Engineer: The target is a DUF695 domain-containing protein from an Emticicia species: MTDKSIVAIIPYNPTEVWVFENGKPTELTTIEMDKIERLLEAYIREYNVPQLKRYNQWNEAFPKEHYKKEKFIIDLKRYKRQYVAIINAKGEKEVWINCFCSNPKYWEKYIVEVLDGGNCYFNLKINLTKDTYYDLMVN

The starting antibody Fv, numbered sequentially along each chain, is: VH: EVQLQESGPSLVKPSQTLSLTCSVTGVTEDIYRWNWIRKFPGNKFEYMGYIEMPGIIYYNPSLKSRISFTRDTSKNQFYLKLNSVTTEDTATYYCAIRRLAIWGAGTTVTVSS VL: DVVMTQSPVSLPVSLGDQASISCRSSQSLTYSKGREYFHWFLQKPGQSPKLLIYKVSKRFSGVPDRFSGSGSGTDFTFKISRVEAEDLGVYFCFQRLQNQGTFGGGTKLEIK

The predicted pose of the binder on its target:
Amino acid sequence: MTDKSIVAIIPYNPTEVWVFENGKPTELTTIEMDKIERLLEAYIREYNVPQLKRYNQWNEAFPKEHYKKEKFIIDLKRYKRQYVAIINAKGEKEVWINCFCSNPKYWEKYIVEVLDGGNCYFNLKINLTKDTYYDLMVN
Amino acid sequence: EVQLQESGPSLVKPSQTLSLTCSVTGVTEDIYRWNWIRKFPGNKFEYMGYIEMPGIIYYNPSLKSRISFTRDTSKNQFYLKLNSVTTEDTATYYCAIRRLAIWGAGTTVTVSS
Amino acid sequence: DVVMTQSPVSLPVSLGDQASISCRSSQSLTYSKGREYFHWFLQKPGQSPKLLIYKVSKRFSGVPDRFSGSGSGTDFTFKISRVEAEDLGVYFCFQRLQNQGTFGGGTKLEIK
């Protein structure tokens, strides 16, 4: 089920390969998109556990700062996603997932990036063949 | 237009503390990391580090015992202190934001007796 | 520590020439470790550095398409397809790995 309000497919472009060094373009089925969202939710829950501990420790150390919890943890309800999918050299399907909490008008066609945007901008790669992830980078 | 401006003394005596301020104007979005960089005579740059928030700071190991960063987000100001300076700390000091996409004009600091 | 070795130190050109500048890192840089922060800057006399290329190959806003960057692993290249007078100055590469940032030694682009 493709939700056009929060998910966009960006075709892999080999000339813009800073995301993947190697790979062949591929398409995503509705079943694969549903799987991506389930895995993303699970992986972000895993990420948030140590981040909540970090927030609590920071809050105890610097009680006057009163930074919001959202500076440390990610609530996926606040984010749009862009998917870029490839087939890797081993024949496995991988997807780069680019998440952002802003709403730039071009987001459905062009990769969204900000050079210093904090927790509002993060991305990761999921290997759909192996059900693993790597390269989780929070801006 | 976002603009950064370094300010502080142009001359500091050896063994004293160098204190610099970076002021930012024209900002409409949050600034997450505030960087200091210096350029020595002879075109050699040194990345001094960054502050994101109190307790989330990186200092270049070559300076770690002598340097501290603080900030005042209500004033959009970022501060550098460098203790126990020597003539080898003579440099042009820059602040930068947006992963070094935006730099200040630089301020030249000479350390001499 | 990552050491950035930049060459040449000086690059004399005629206007309209292609120019090529190399940076080599002492450690292999990957997408998530180093290349995210791999930049090329230009500094003209009396000015602060200006960002031209970020993430190895992406042109910063307002940078002409005659500027390009490429590379992977340890070898990185910056190119100007047709040098103009406004391109003269000193070019630097920069990387940051595990918060430790280092600059290349610089390349002075100058008229023959």

Analyst: Every structure and outcome here is predicted, and none is measured.

Engineer: With heavy P54W, R99V and A101I, is predicted binding tightened or loosened?

Analyst: Loosened greatly, by the look of the prediction. Originally, heavy P54 rests against target F62 and E65, and its backbone hydrogen-bonds to target W58. Heavy R99 bonds to target N139 and the L115 backbone, while heavy A101 only grazes that leucine. The variant has no reliable placement, so contacts cannot single out a cause. The start remains the working design.

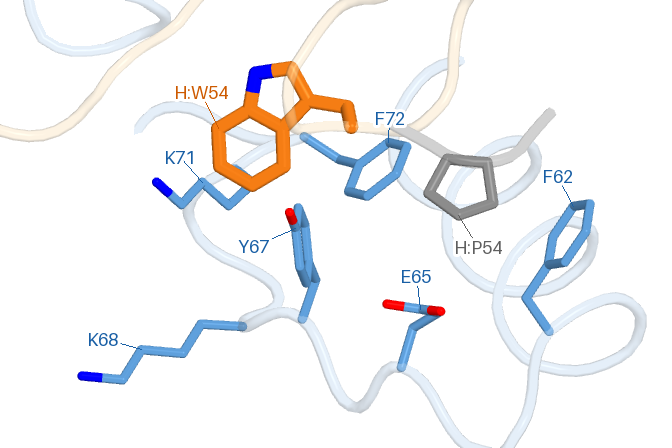
Heavy P54W is overlaid on the earlier pose near target F62, E65 and Y67, with the old side chain gray, the new one orange and target residues blue. Only one of the repeated predictions is pictured each time, with dashes for its possible hydrogen bonds; a bond that most other predictions lack is treated as absent in the text.

Engineer: Would swapping the working design for the light Y31Q and K58Y variant improve our hit?

Analyst: No, a predicted setback. Light Y31 lies against target W18, V19, K125, D135 and M137 and hydrogen-bonds to W96 and N123; glutamine merely brushes D135. Light Y58 still touches target W18 and E113 but lacks lysine's salt bridge to the latter. Either loss could matter.

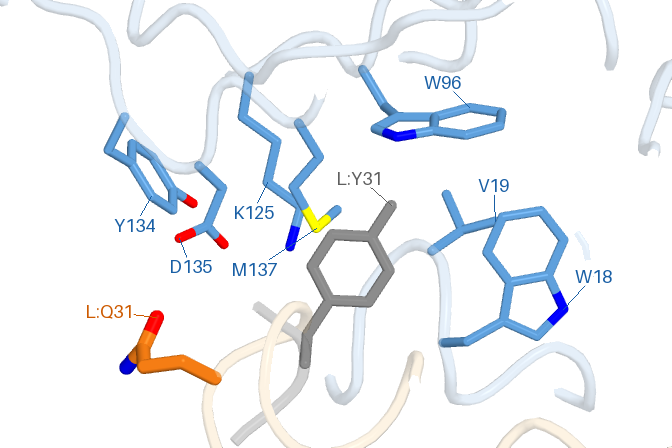
Light Y31Q is shown with target W18, W96, D135 and M137.

Engineer: Would light Y31W, E36T and K55R strengthen the binder's grip?

Analyst: No, the modelled grip weakens. Light W31 hardly reaches target M137, and light T36 loses that contact, though light R55 preserves the salt bridge to target E113. Elsewhere, the bridges from heavy R98 to target D116 and from light R35 to target E21 disappear, so the damage may be distributed.

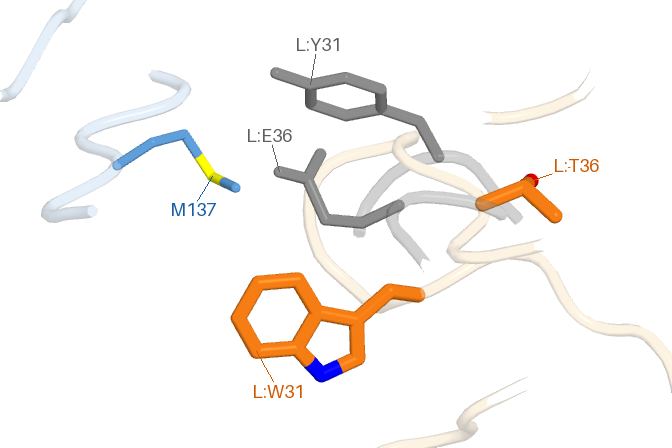
Light Y31W and E36T appear beside target M137, with the old binder overlaid on the new pose.

Engineer: Does the variant with heavy I31V, heavy R33Y and light Y31K outperform the working design?

Analyst: No, it is predicted to underperform. Heavy position 31 skims target D116 either way. Heavy Y33 loses the backbone hydrogen bond that arginine makes to that aspartate, and light K31 replaces tyrosine's broad contacts with a faint touch on target D135. Heavy P54 also loses its bond to target W58.

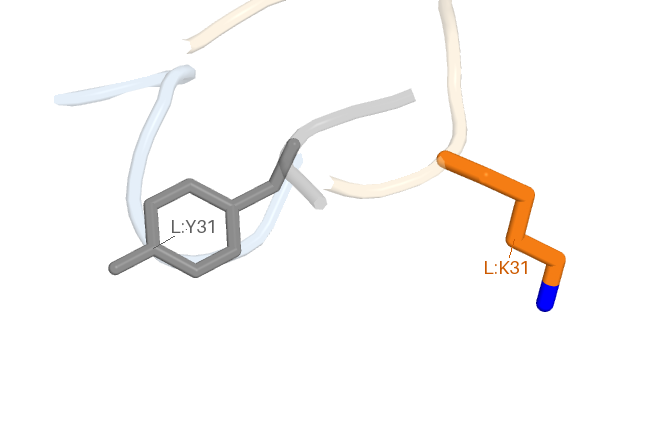
Light Y31K is shown with the old binder overlaid on the new pose and no target residue close enough to draw.

Engineer: With heavy I31L, heavy Y32V and light Y31L, does binding tighten or loosen?

Analyst: It tightens, according to the prediction, and all three mutations enter the working design. Heavy V32 still covers target D116, G117 and G118, without tyrosine's backbone bond, and neither leucine makes a lasting contact. Heavy R33 trades its backbone bond for a salt bridge to target D116, while heavy R98 gives up its own bridge to lie against target L115 and bond to its backbone. That rearrangement may outweigh losing light Y31, but no single mutation can take the credit.

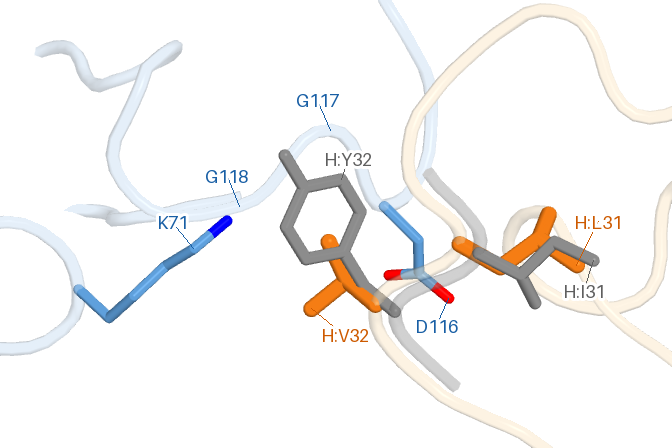
Heavy Y32V and I31L are shown with target K71, D116, G117 and G118.

Engineer: Would adopting heavy I56Y and R99W improve our hit?

Analyst: No, a large computed setback. Heavy I56 sits against target F72, and heavy R99 now forms a salt bridge with target D116 besides its bond to N139. Tryptophan cannot supply that charge, but with no trustworthy pose, the share of each mutation is unclear.

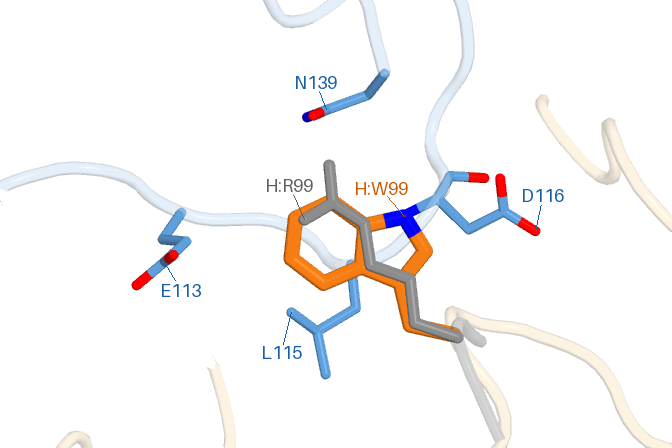
Heavy R99W is shown with target E113, L115, D116 and N139.

Engineer: Would heavy R98K and light E36Y strengthen the grip?

Analyst: No, the predicted grip is far weaker. Heavy R98 hydrogen-bonds to the backbone of target L115 and D116, whereas lysine scarcely reaches them. Light Y36 loses target M137, and heavy R33 and R99 both lose their bridges to target D116. Arginine's branched hydrogen-bonding group may offer something that charge alone cannot.

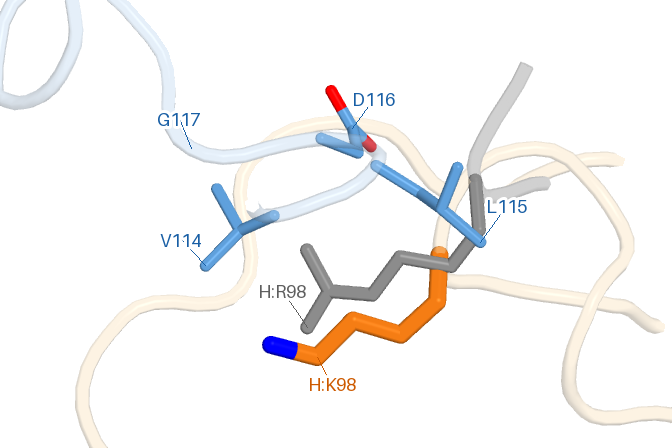
Heavy R98K appears with target V114, L115, D116 and G117.

Engineer: Does the heavy R33L and R98G variant outperform the working design?

Analyst: No, it underperforms badly in the prediction. Heavy L33 has only a backbone bond to target D116 in place of the salt bridge, and heavy G98 has no side chain to bond with the target backbone. Heavy V32 also leaves target G117 and G118. Together, the mutations seem to undo much of the hold on this loop.

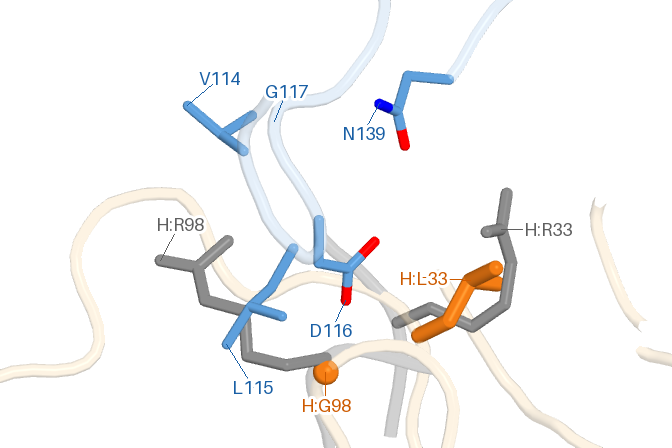
Heavy R98G and R33L are shown with target L115, D116, G117 and N139.

Engineer: With light E36I, Y54H and F60W, is binding tightened or loosened?

Analyst: Loosened sharply, as modelled. Light Y54, a framework residue, contacts target L115 and hydrogen-bonds to E113; the shorter histidine only grazes both. Light I36 loses target M137. Light W60 meets target L115 more fully than phenylalanine does, apparently without compensating.

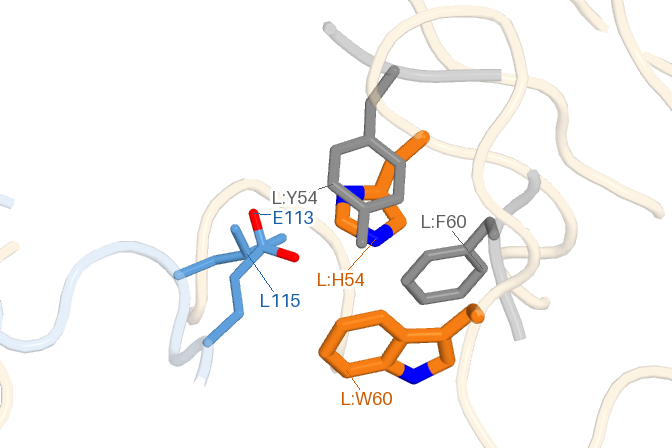
Light Y54H and F60W appear beside target E113 and L115.

Engineer: Would switching to heavy P54D and light S32K be an improvement?

Analyst: No, a major predicted setback, with no dependable pose. In the working design, light S32 hydrogen-bonds to target D135, and heavy P54 meets target F62 and E65. Aspartate might repel that glutamate, and losing proline might relax the binder loop, but both ideas are inference.

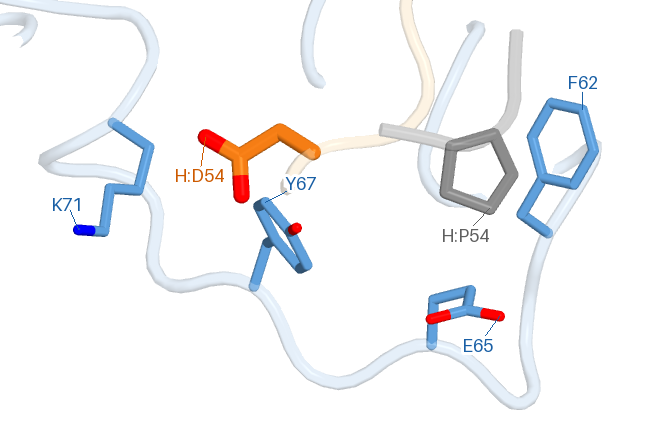
Heavy P54D is overlaid on the earlier pose near target F62, E65, Y67 and K71.

Engineer: Would heavy V32Y and I56M strengthen the hold on the target?

Analyst: No, the computed hold weakens. Heavy M56 keeps isoleucine's contact with target F72. Heavy Y32 covers target G117 and G118 but drops valine's contact with D116, and heavy R98 loses its bond and packing at target L115. The larger ring may disturb the neighbouring arginine, though methionine could contribute.

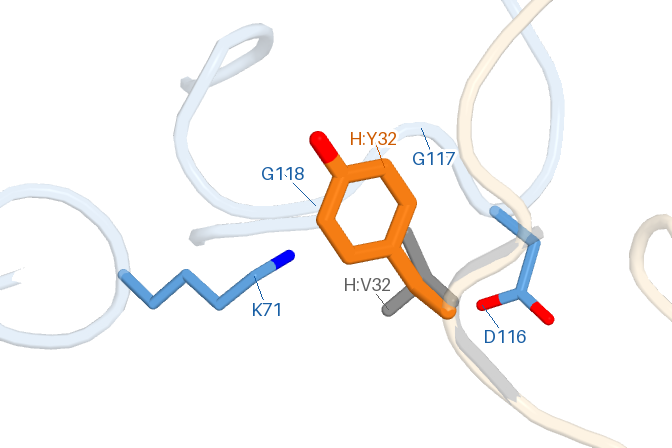
Heavy V32Y is shown with target K71, D116, G117 and G118.

Engineer: Does heavy A101P with light S32P and K58Q outperform the working design?

Analyst: No, it is predicted to fall far short. Light K58 normally rests on target W18 and pairs with E113, light S32 bonds to target D135, and heavy A101 skims target L115. Glutamine removes a charge and prolines constrain the backbone, but the variant cannot be placed well enough to tell what matters.

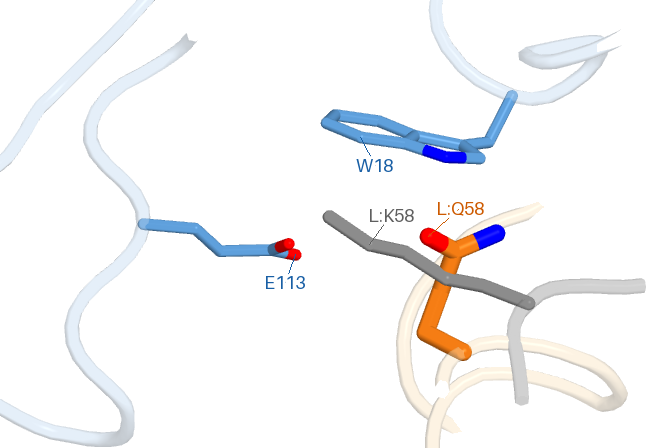
Light K58Q appears beside target W18 and E113.

Engineer: With heavy A101F and light S32N, is binding tighter or looser?

Analyst: Much looser, the prediction suggests. Light N32 keeps serine's bond to target D135, and heavy F101 gains packing against target L115, so the local contacts do not explain it. The cost may be indirect: heavy R33 loses its bridge to target D116, and heavy R98 and R99 lose packing against target L115 and D116, respectively.

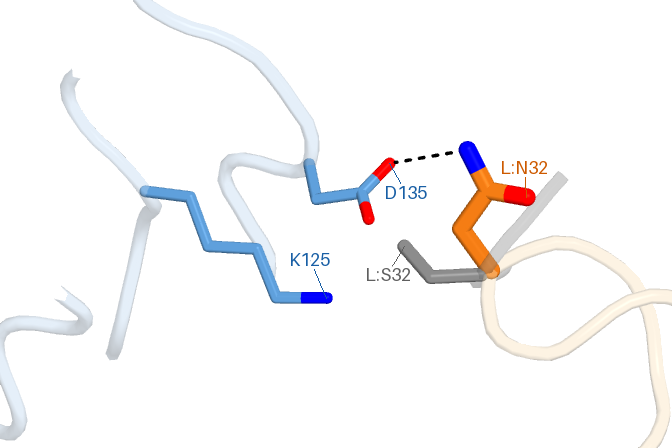
Light S32N is shown with target K125 and D135.

Engineer: Would trading the working design for the heavy V32Y and R99W variant improve our hit?

Analyst: No, this round is a predicted setback. Heavy Y32 covers the same residues as valine. Heavy W99 still lies against target L115 and D116 but loses arginine's salt bridge and hydrogen bonds. The pose shifts, and heavy R98 loses its bond to target L115. Packing alone seems a poor substitute for these polar contacts.

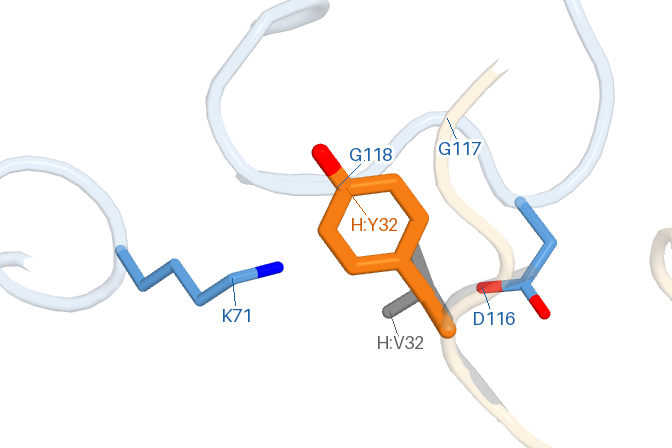
Heavy V32Y appears near target K71, D116, G117 and G118.

Engineer: Would heavy D30Y and light S32F strengthen the grip?

Analyst: Yes, predicted binding strengthens, and both join the working design. Heavy position 30 exchanges a salt bridge with target K71 for packing against C101, G117, C120 and Y121. Light F32 loses serine's bond to target D135 and finds no stable partner. The tyrosine ring covering a largely nonpolar patch is the likelier explanation, although the two mutations are not separated.

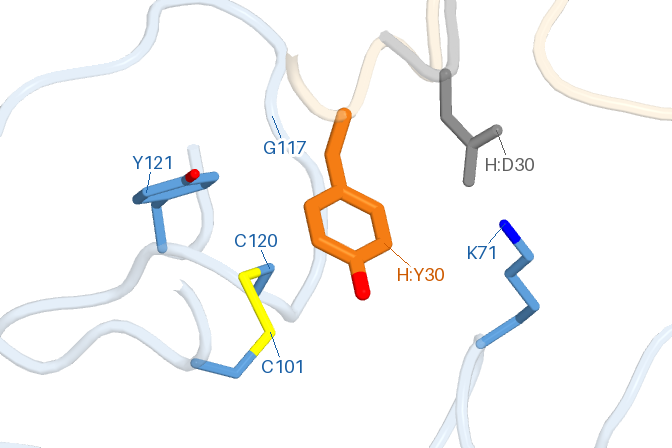
Heavy D30Y is shown with target K71, C101, G117, C120 and Y121.

Engineer: Does the heavy Y30N and P54L variant outperform this working design?

Analyst: No, it is computed to do far worse, and its placement is uncertain. Asparagine is probably too small to cover heavy Y30's patch around target C120 and Y121. Leucine may fit differently from heavy P54 against target F62, E65 and Y67. Either could be responsible.

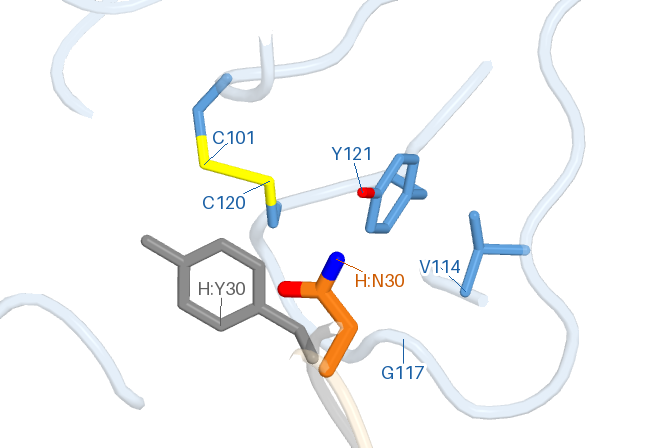
Heavy Y30N is overlaid on the earlier pose near target C101, G117, C120 and Y121.

Engineer: With heavy Y30P and V32Y, is binding tightened or loosened?

Analyst: Loosened, going by the prediction. Heavy P30 keeps none of tyrosine's packing. Heavy Y32 still covers target G117 and G118 but lacks the backbone-to-backbone bond that valine now makes with target D116. Heavy R33 also loses its bridge to that aspartate, and new hydrogen bonds from heavy R71 and R98 apparently do not compensate.

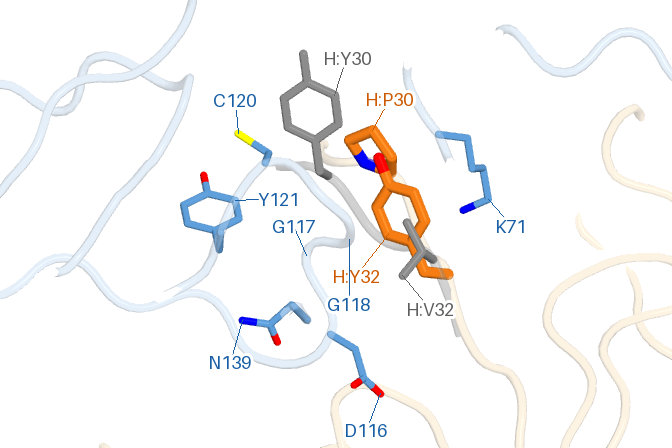
Heavy V32Y and Y30P are shown with target D116, G117, G118, C120 and Y121.

Engineer: Which design is best overall?

Analyst: The one carrying heavy D30Y, I31L and Y32V with light Y31L and S32F. It is predicted to bind better than the start, with moderate confidence in its interface. Its sequence is: VH: EVQLQESGPSLVKPSQTLSLTCSVTGVTEYLVRWNWIRKFPGNKFEYMGYIEMPGIIYYNPSLKSRISFTRDTSKNQFYLKLNSVTTEDTATYYCAIRRLAIWGAGTTVTVSS VL: DVVMTQSPVSLPVSLGDQASISCRSSQSLTLFKGREYFHWFLQKPGQSPKLLIYKVSKRFSGVPDRFSGSGSGTDFTFKISRVEAEDLGVYFCFQRLQNQGTFGGGTKLEIK

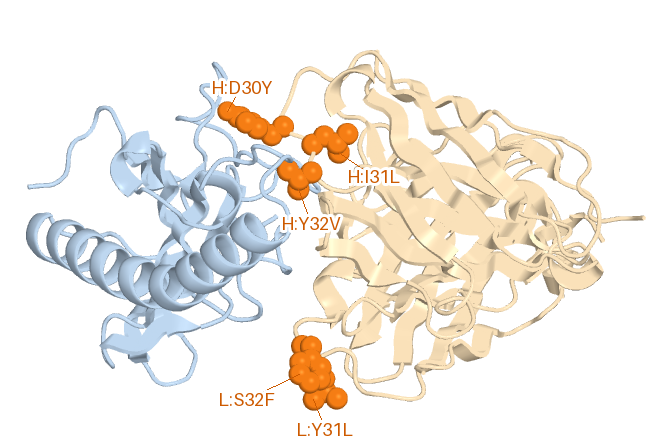
The final complex shows the target in pale blue and the binder in pale orange, with side chains that differ from the start as orange spheres.

Engineer: What does this target want from a binder?

Analyst: The predictions favor arginines around target L115 and D116: heavy R33 and R99 pair with the aspartate, while heavy R98 bonds to the loop's backbone. Beside them, they favor a compact valine at heavy 32 and an aromatic tyrosine at heavy 30, reaching target C101, C120 and Y121.

On one flank, the favored design keeps nonpolar heavy M53, P54 and I56 against the target's aromatic W58, F62, Y67 and F72. On the other, light Y54 offers target E113 a hydrogen bond, light K55 and K58 offer it positive charge, and light E36 rests against target M137. The original contacts of light 31 and 32 appear dispensable in the right combination.

The predictions argue against replacing those arginines or heavy P54, restoring tyrosine at heavy 32, or enlarging heavy A101. Each of those changes comes with other mutations, so these are recurring patterns rather than isolated effects.